# Shaping a minibinder against a Bifidobacterium Fido protein

The target was a Fido domain-containing protein from Bifidobacterium, possibly a single domain of it. Its binding site spanned a largely nonpolar helical surface, a short strand and neighboring loops rich in aspartate.

Target sequence: MAERAADARELMSGRTVSEWGSMAPPLVFDDVNLEALAETIWEIHKDVVSNAGLDLTQIMSEQERETRIGTILSVLNPVFAPVFGISPVERYVDIFDQVSDFADHLAHRHVFADGNKRTTMVMSMGFLSLRSVMIDIADDPSPDQNGIYRWIQDIVTGNRSKDELADYLRQHAKHMP

Starting binder sequence: DEIELLFKKLKEMIKFFSSKKTDSEILKAYKKFMREFYGKGFEKMSEEEIEEYIEEFKKKFKE

Predicted structure:
């Protein structure tokens, strides 16, 4: 009798999701922490733009700052907080699912004039680090060959879906002991 | 609680990474950071332990 379990392996085709669901579950934040997170993302974005030598015209009035933080918060709420009583733990199967949805929302909202993709990349890696996850992809190519930057670019252009991004991240993820 | 550690980790990571000019340099720094912190228990580190790890990481990354 053949010892191949091809049917059983197909039924367990979601093994990376199952393995990751307990090791790297979604993040959940309450309203107070979501507002603080939005301010943190804004601060990180300013550093990213300044250090990259990008246009600093985004240094703006307090009113404009508050509007931008509010827009960031609108991205964070459906990703990191319960919505209509449904928690992120119920909405997402793991952190990769959640982070890819975050990246999709932030990248498409054009919250920032410049540095939107780099800010999205940095924040995504930050969230993964909170679940002890490293994405082990090549980092020695030229700047335009970074795989994480490429998948954010492809989401913005519509060439890849957020689900394809989540699978890409899972394929290269290592849980750090 | 977990959220305060989140902000502290994110701010320290971004402060370190914000000096990098390319996405490849940022990814390299992220991977080195993750390898040096070992992952588990990271979110439960005390402030002294976090400061100690960050100081050691900065030293190793310069070399």
């Amino acid at each position: 009798m053949a010892e191949r379990a091809a049917d059983a392996r197909e039924l367990m085709s979601g093994r990376t999701v199952s393995e990751w669901g307990s090791m790297a579950p979604p993040l959940v934040f309450d309203d107070v922490n979501l507002e603080a997170l939005a301010e943190t993302i804004w601060e990180i974005h300013k550093d990213v733009v300044s250090n990259a030598g990008l246009d600093l015209t985004q240094i703006m009035s307090e009113q404009e700052r508050e509007t931008r933080i509010g827009t960031i918060l609108s991205v964070l709420n459906p990703v990191f907080a319960p919505v209509f009583g449904i928690s992120p733990v119920e909405r997402y199967v793991d952190i990769f699912d959640q982070v890819s949805d975050f990246a999709d929302h932030l990248a498409h909202r054009h919250v920032f004039a410049d540095g939107n993709k780099r800010t999205t990349m940095v924040m995504s890696m930050g969230f993964l680090s909170l679940r002890s996850v490293m994405i082990d992809i090549a980092d020695d190519p030229s700047p335009d060959q970074n795989g994480i930057y490429r998948w954010i670019q492809d989401i913005v252009t519509g060439n890849r879906s957020k689900d394809e991004l989540a699978d890409y991240l899972r394929q290269h993820a290592k849980h750090m002991p | 609680d977990e959220i305060e550690l989140l902000f502290k980790k994110l701010k320290e990571m971004i402060k370190f990474f914000s000096s990098k000019k390319t996405d490849s340099e940022i990814l390299k720094a992220y991977k080195k950071f993750m390898r040096e912190f070992y992952g588990k228990g990271f979110e439960k580190m005390s402030e002294e332990e976090i400061e100690e790890y960050i100081e050691e990481f900065k030293k190793k990354f310069k070399e």

The 63-residue binder met this site mainly through its first two helices. Each variant was made from the best design so far, called the template, and compared with it. All structures and outcomes were computer predictions of binding, with nothing measured.

## The strand and the binder's loop

K31G/F42L was strongly disfavored by the calculation, and no reliable binding pose emerged. Binder K31 had touched target M134, formed salt bridges with D136 and D139, and hydrogen-bonded to the I137 backbone, while binder F42 had no lasting contact. Glycine gives up the charged side chain and weakens helices, a plausible cause, though the replacements were not separated.

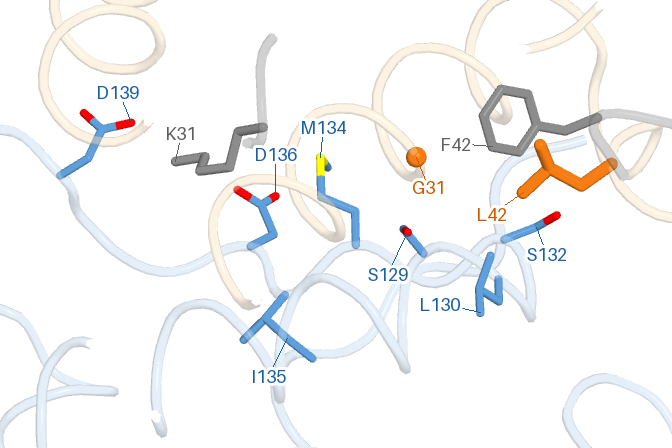
K31G/F42L laid onto the template's pose near target M134, D136 and D139, with old side chains gray, new ones orange and target residues blue. Throughout, dashed lines are the polar contacts of just the one model drawn; the description keeps to bonds found in a majority of the models.

K40Y came out level with the template in the prediction. Neither lysine nor tyrosine at this binder loop position stayed in touch with the target, and the starting design was kept.

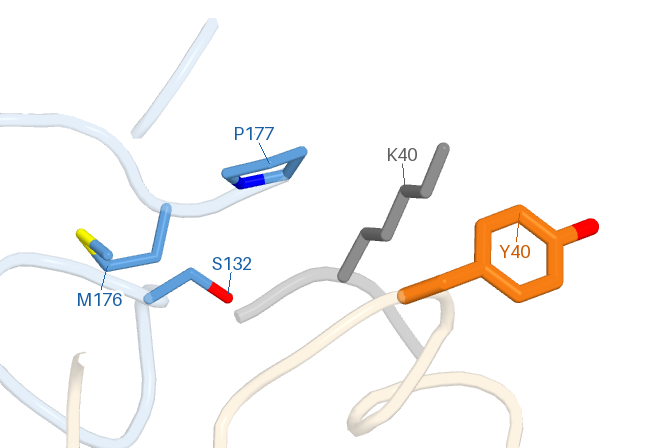
K40Y with target S132, M176 and P177.

## The first helix and the target's helical face

F17Y was favored by the calculation and became the template. The phenylalanine had made no consistent contact, whereas tyrosine lay against target M125 and hydrogen-bonded to S129. The added hydroxyl probably gave the ring a polar anchor on this greasy surface.

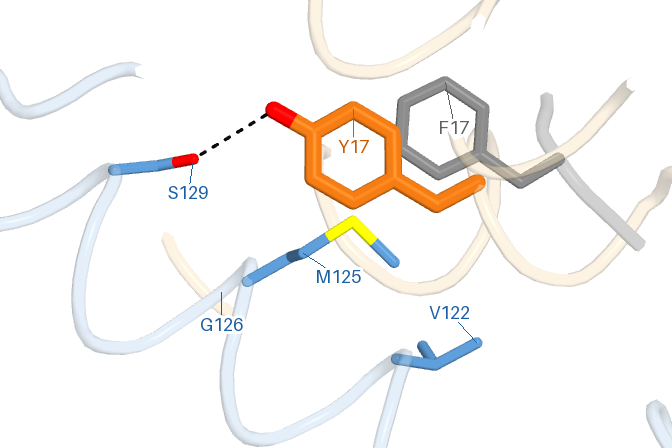
F17Y with target V122, M125, G126 and S129.

F7I fell far behind in the prediction and left the binder without a dependable pose. Binder F7 had rested on target F29, N33 and L37. Isoleucine is also hydrophobic, but it branches right beside the backbone, a shape that may have fitted this patch poorly.

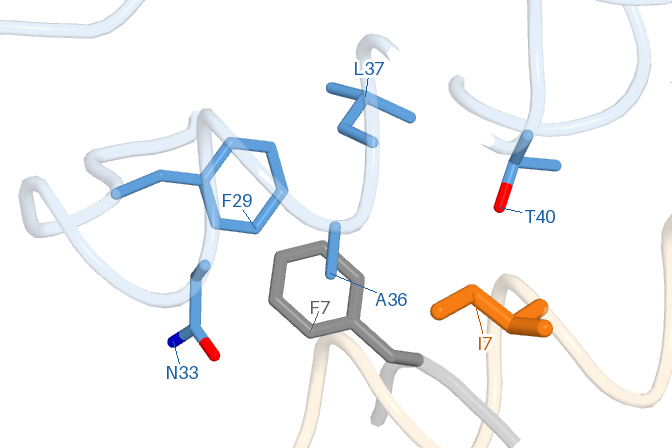
F7I with target F29, N33, A36, L37 and T40.

I3Q came out ahead in the prediction and joined F17Y in the template. Isoleucine had merely touched target N33. Glutamine hydrogen-bonded to that residue and to the backbone of target V28 and D30, while lying against F29. Its amide, both a donor and an acceptor, seemed well matched to the loop's exposed backbone.

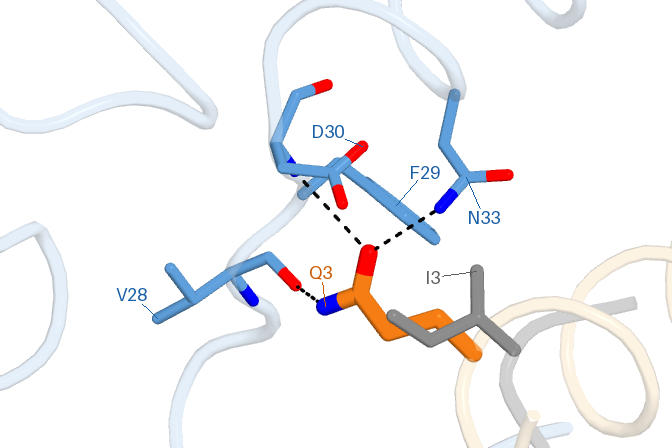
I3Q with target V28, F29, D30 and N33.

## The second helix and its approach

The calculation heavily disfavored L27I. The binder's leucine had reached target M125, I137 and D139; isoleucine kept the latter two but exchanged M125 for N146. Binder Y17 also lost M125, and binder Y30 lost I135. Moving the branch toward the backbone apparently disturbed the surrounding fit.

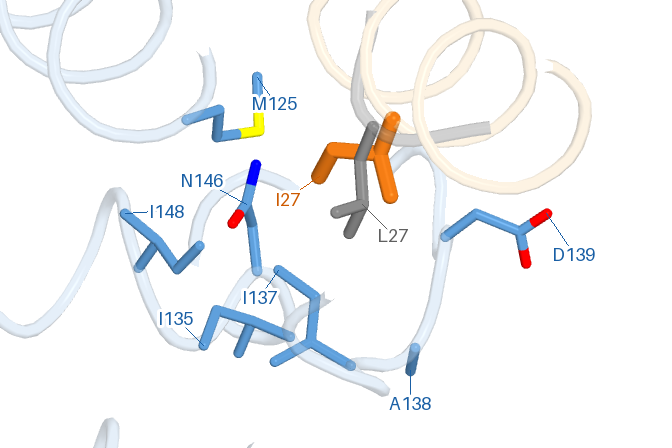
L27I with target M125, I137, D139 and N146.

Y30W/Y38F came out behind in the prediction. Binder Y30 had hydrogen-bonded to the backbone of target V133 and I135. Tryptophan still covered M125, M134 and I135, but bonded instead to S129, which binder Y17 released. In the binder's loop, F38 gained contacts but lacked the tyrosine's hydrogen bond to target S132. Losing either hydroxyl could have been responsible.

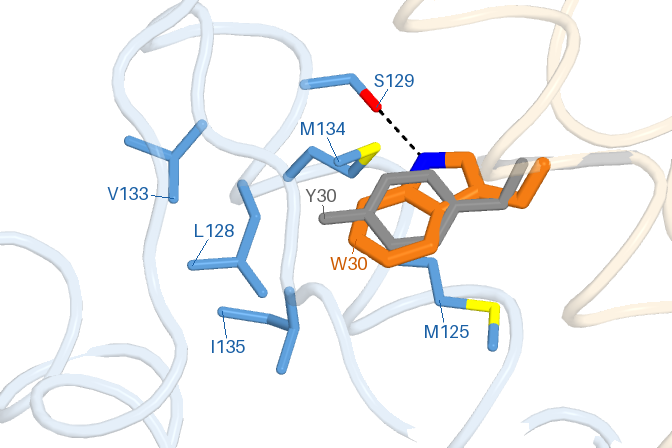
Y30W with target M125, S129, V133 and I135.

K9R/T22P was disfavored by a wide margin in the calculation. Binder K9 and T22 had only grazed target L130 and R118, respectively, and neither replacement held a contact. Binder Y17 lost its hydrogen bond to target S129. Proline may have altered the turn into the second helix, but the arginine could not be ruled out.

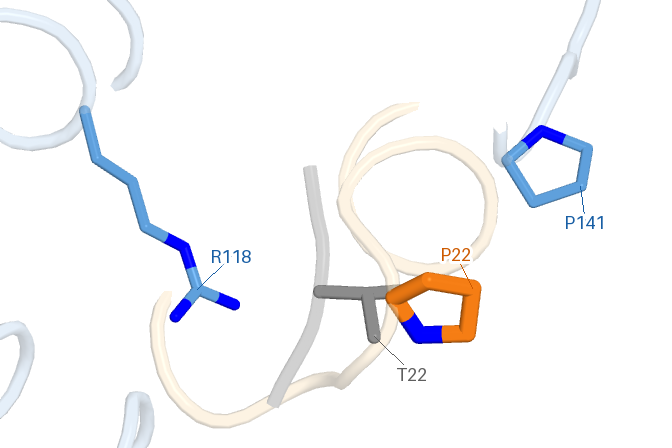
T22P with target R118 and P141.

## The hydrophobic middle of the site

L10K/S18T landed far behind in the prediction, with no trustworthy pose. Binder L10 had nestled against target G126, F127 and L130, while binder S18 had touched I44 and V122 and bonded through its backbone to N51. Placing a charge in the leucine's nonpolar seat was the likelier problem, although threonine's extra methyl may have contributed.

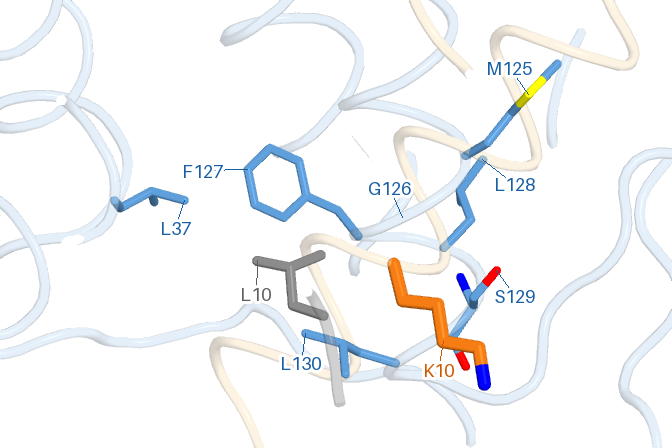
L10K laid onto the template's pose, with target G126, F127 and L130.

The calculation favored F7L/F42M, and both replacements were carried into the template. Binder F7 had been touching target A36 and L37; leucine contacted F29, N33 and L37. M42 only brushed target S129, but its binder neighbor E43 gained a hydrogen bond to the S132 backbone. Either replacement could have brought the gain. Leucine's acceptance suggested that isoleucine's trouble at position 7 had been its shape, since neither has a ring.

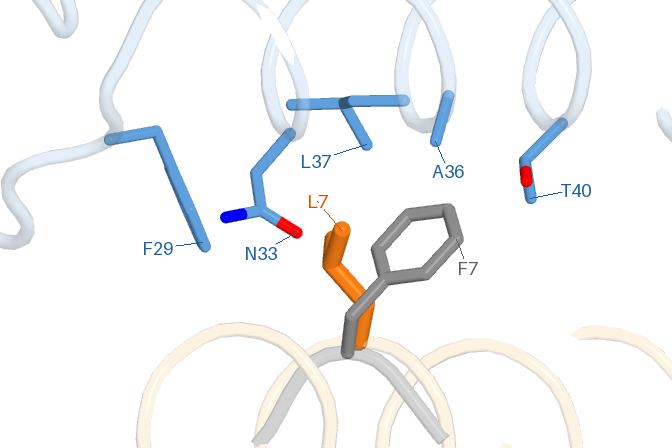
F7L with target F29, N33, A36 and L37.

I26F was strongly disfavored by the calculation. Isoleucine in the second helix had fitted against target R118, M121 and V122. The larger ring left R118 and reached M125, while binder Y17 lost both M125 and its bond to S129. The phenylalanine probably crowded the tyrosine out.

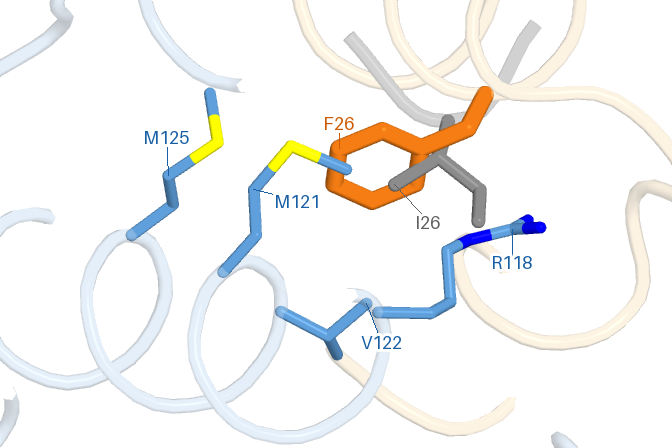
I26F with target R118, M121, V122 and M125.

I14V/Y38S came out behind in the prediction. Valine kept the isoleucine's partners, target I44, V122 and M123, though with less bulk to fill the space. Serine touched target M176 but lost the tyrosine's contact with P177. Either reduction in size might have loosened the fit.

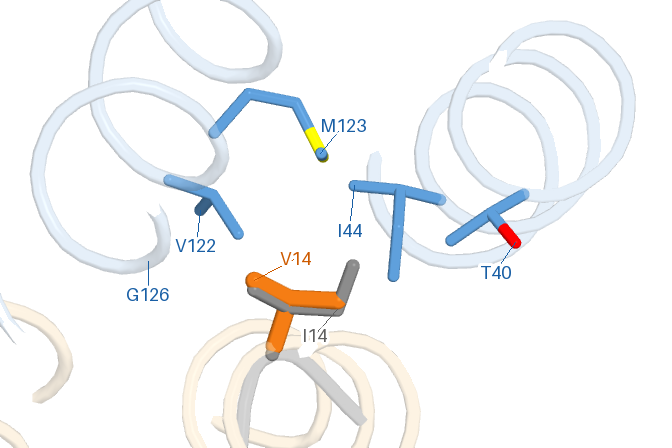
I14V with target I44, V122 and M123.

L27I, tried on the updated template, again trailed far behind in the prediction. This time the binder residue moved from target I137 and D139 to M121 and I148, and binder Y30 once more lost I135. The repeated result pointed to a need for leucine's particular shape.

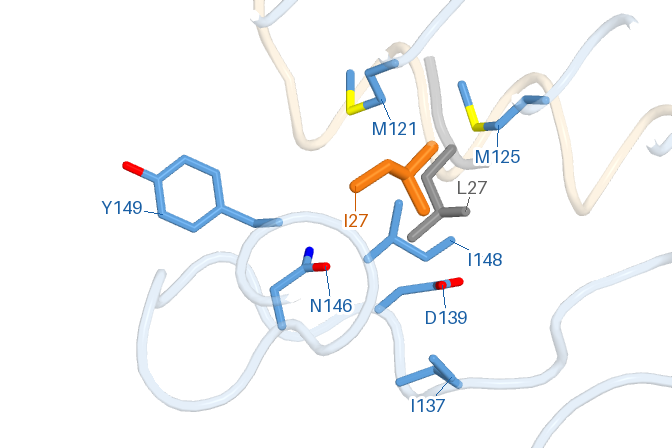
L27I with target M121, I137, D139 and I148.

## The turn between the helices and the first helix's far end

The calculation sharply disfavored K21H. Histidine preserved the binder's backbone hydrogen bond to target R118 and added contact with N51. Elsewhere, binder S18 lost target I44 and binder E43 lost its bonds to S132. The local contacts did not explain so large a drop.

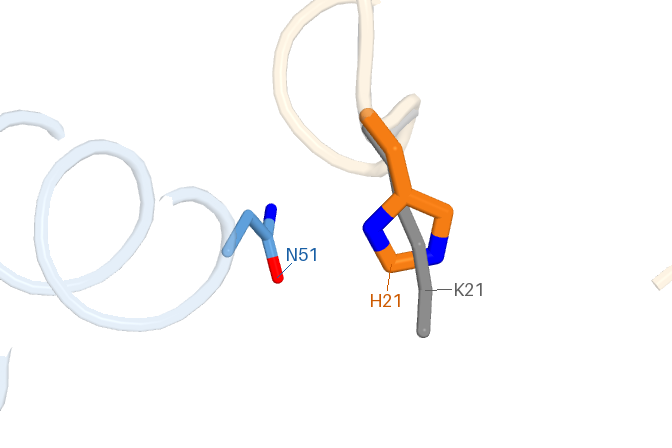
K21H with target N51.

I14V/S18A came out behind in the prediction. Valine again retained its partners, while alanine kept target I44 and the backbone bond to N51 but lost V122. The binder's loop also let go of target P177. Both variants containing V14 had now lost ground, which hinted that isoleucine fitted better without isolating the cause.

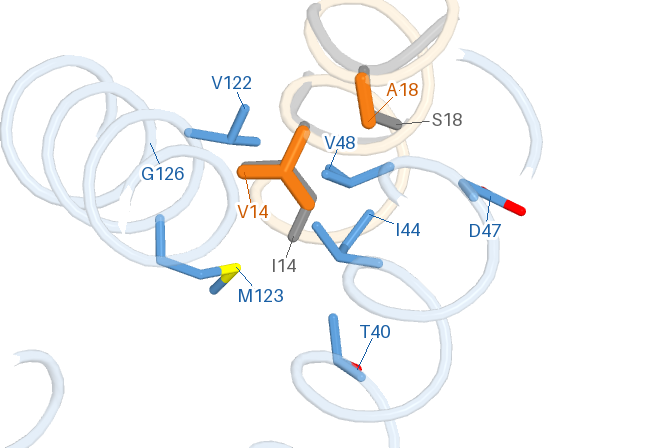
I14V/S18A with target I44, D47, V122 and M123.

M13I was disfavored by the calculation. Methionine in the first helix had spanned target S129 and L130, whereas isoleucine touched only S129. The shorter, stiffer side chain probably could not reach the leucine.

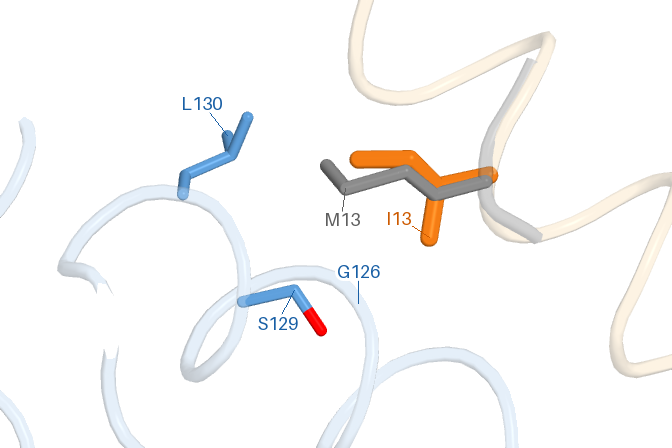
M13I with target S129 and L130.

K21S also came out behind in the prediction, though less severely than K21H. The backbone bond to target R118 survived, but binder G39 lost its bond to target P177, and binder E43 lost those to S132. Lysine may have helped set the binder's overall position, since both replacements disturbed distant contacts.

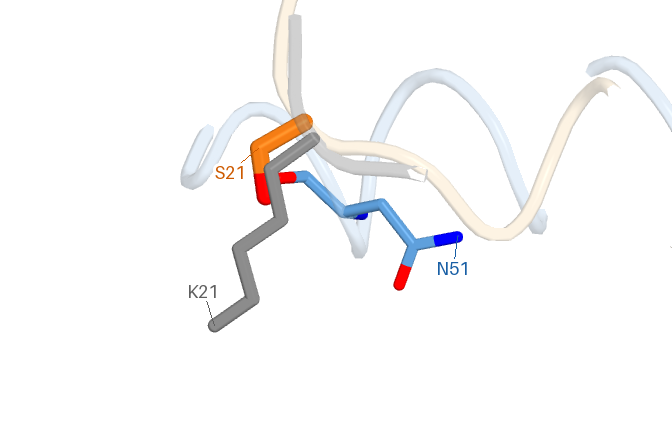
K21S with target N51.

## The acidic loop

R35N was disfavored by the calculation. Arginine in the second helix had lain along target M134 and formed a salt bridge with D136. The short, neutral asparagine only skimmed M134 and M176, and binder K31 lost its salt bridge to target D139. Both reach and positive charge appeared to matter here.

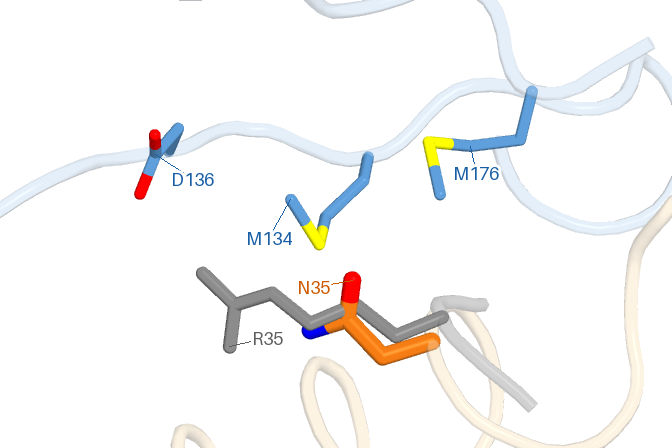
R35N with target M134, D136 and M176.

## What the target wanted from a binder

The best design carried I3Q/F7L/F17Y/F42M. It came out far ahead of the start in the prediction, with a confidently modelled interface.

Final binder sequence: DEQELLLKKLKEMIKFYSSKKTDSEILKAYKKFMREFYGKGMEKMSEEEIEEYIEEFKKKFKE

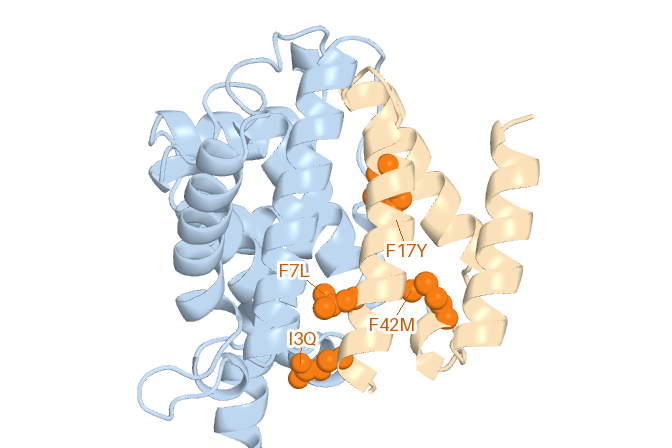
The final complex, with the target pale blue, the binder pale orange and side chains that differ from the start as orange spheres.

The predictions favored a closely fitted nonpolar center. Binder L7, L10, M13 and I14 covered the target's helices, while binder I26 and L27 sat against target M121, V122 and I137. Isoleucine was disfavored at binder positions 7, 13 and 27, as was a bulky ring at 26. Variants that put a charge at 10 or shrank 14 also fell behind, though each carried another replacement.

Around that center, the predictions favored polar groups with definite partners: binder Q3 for target N33 and the nearby loop backbone, binder Y17 for target S129, and probably binder Y30 for the strand's backbone. Long, positive side chains at binder 31 and 35 suited target D136 and D139, and binder D23 paired with target R118, although it was never varied. In the turn between the helices, the predictions favored keeping K21 and cautioned against proline at 22, showing that side chains with little direct contact could still matter.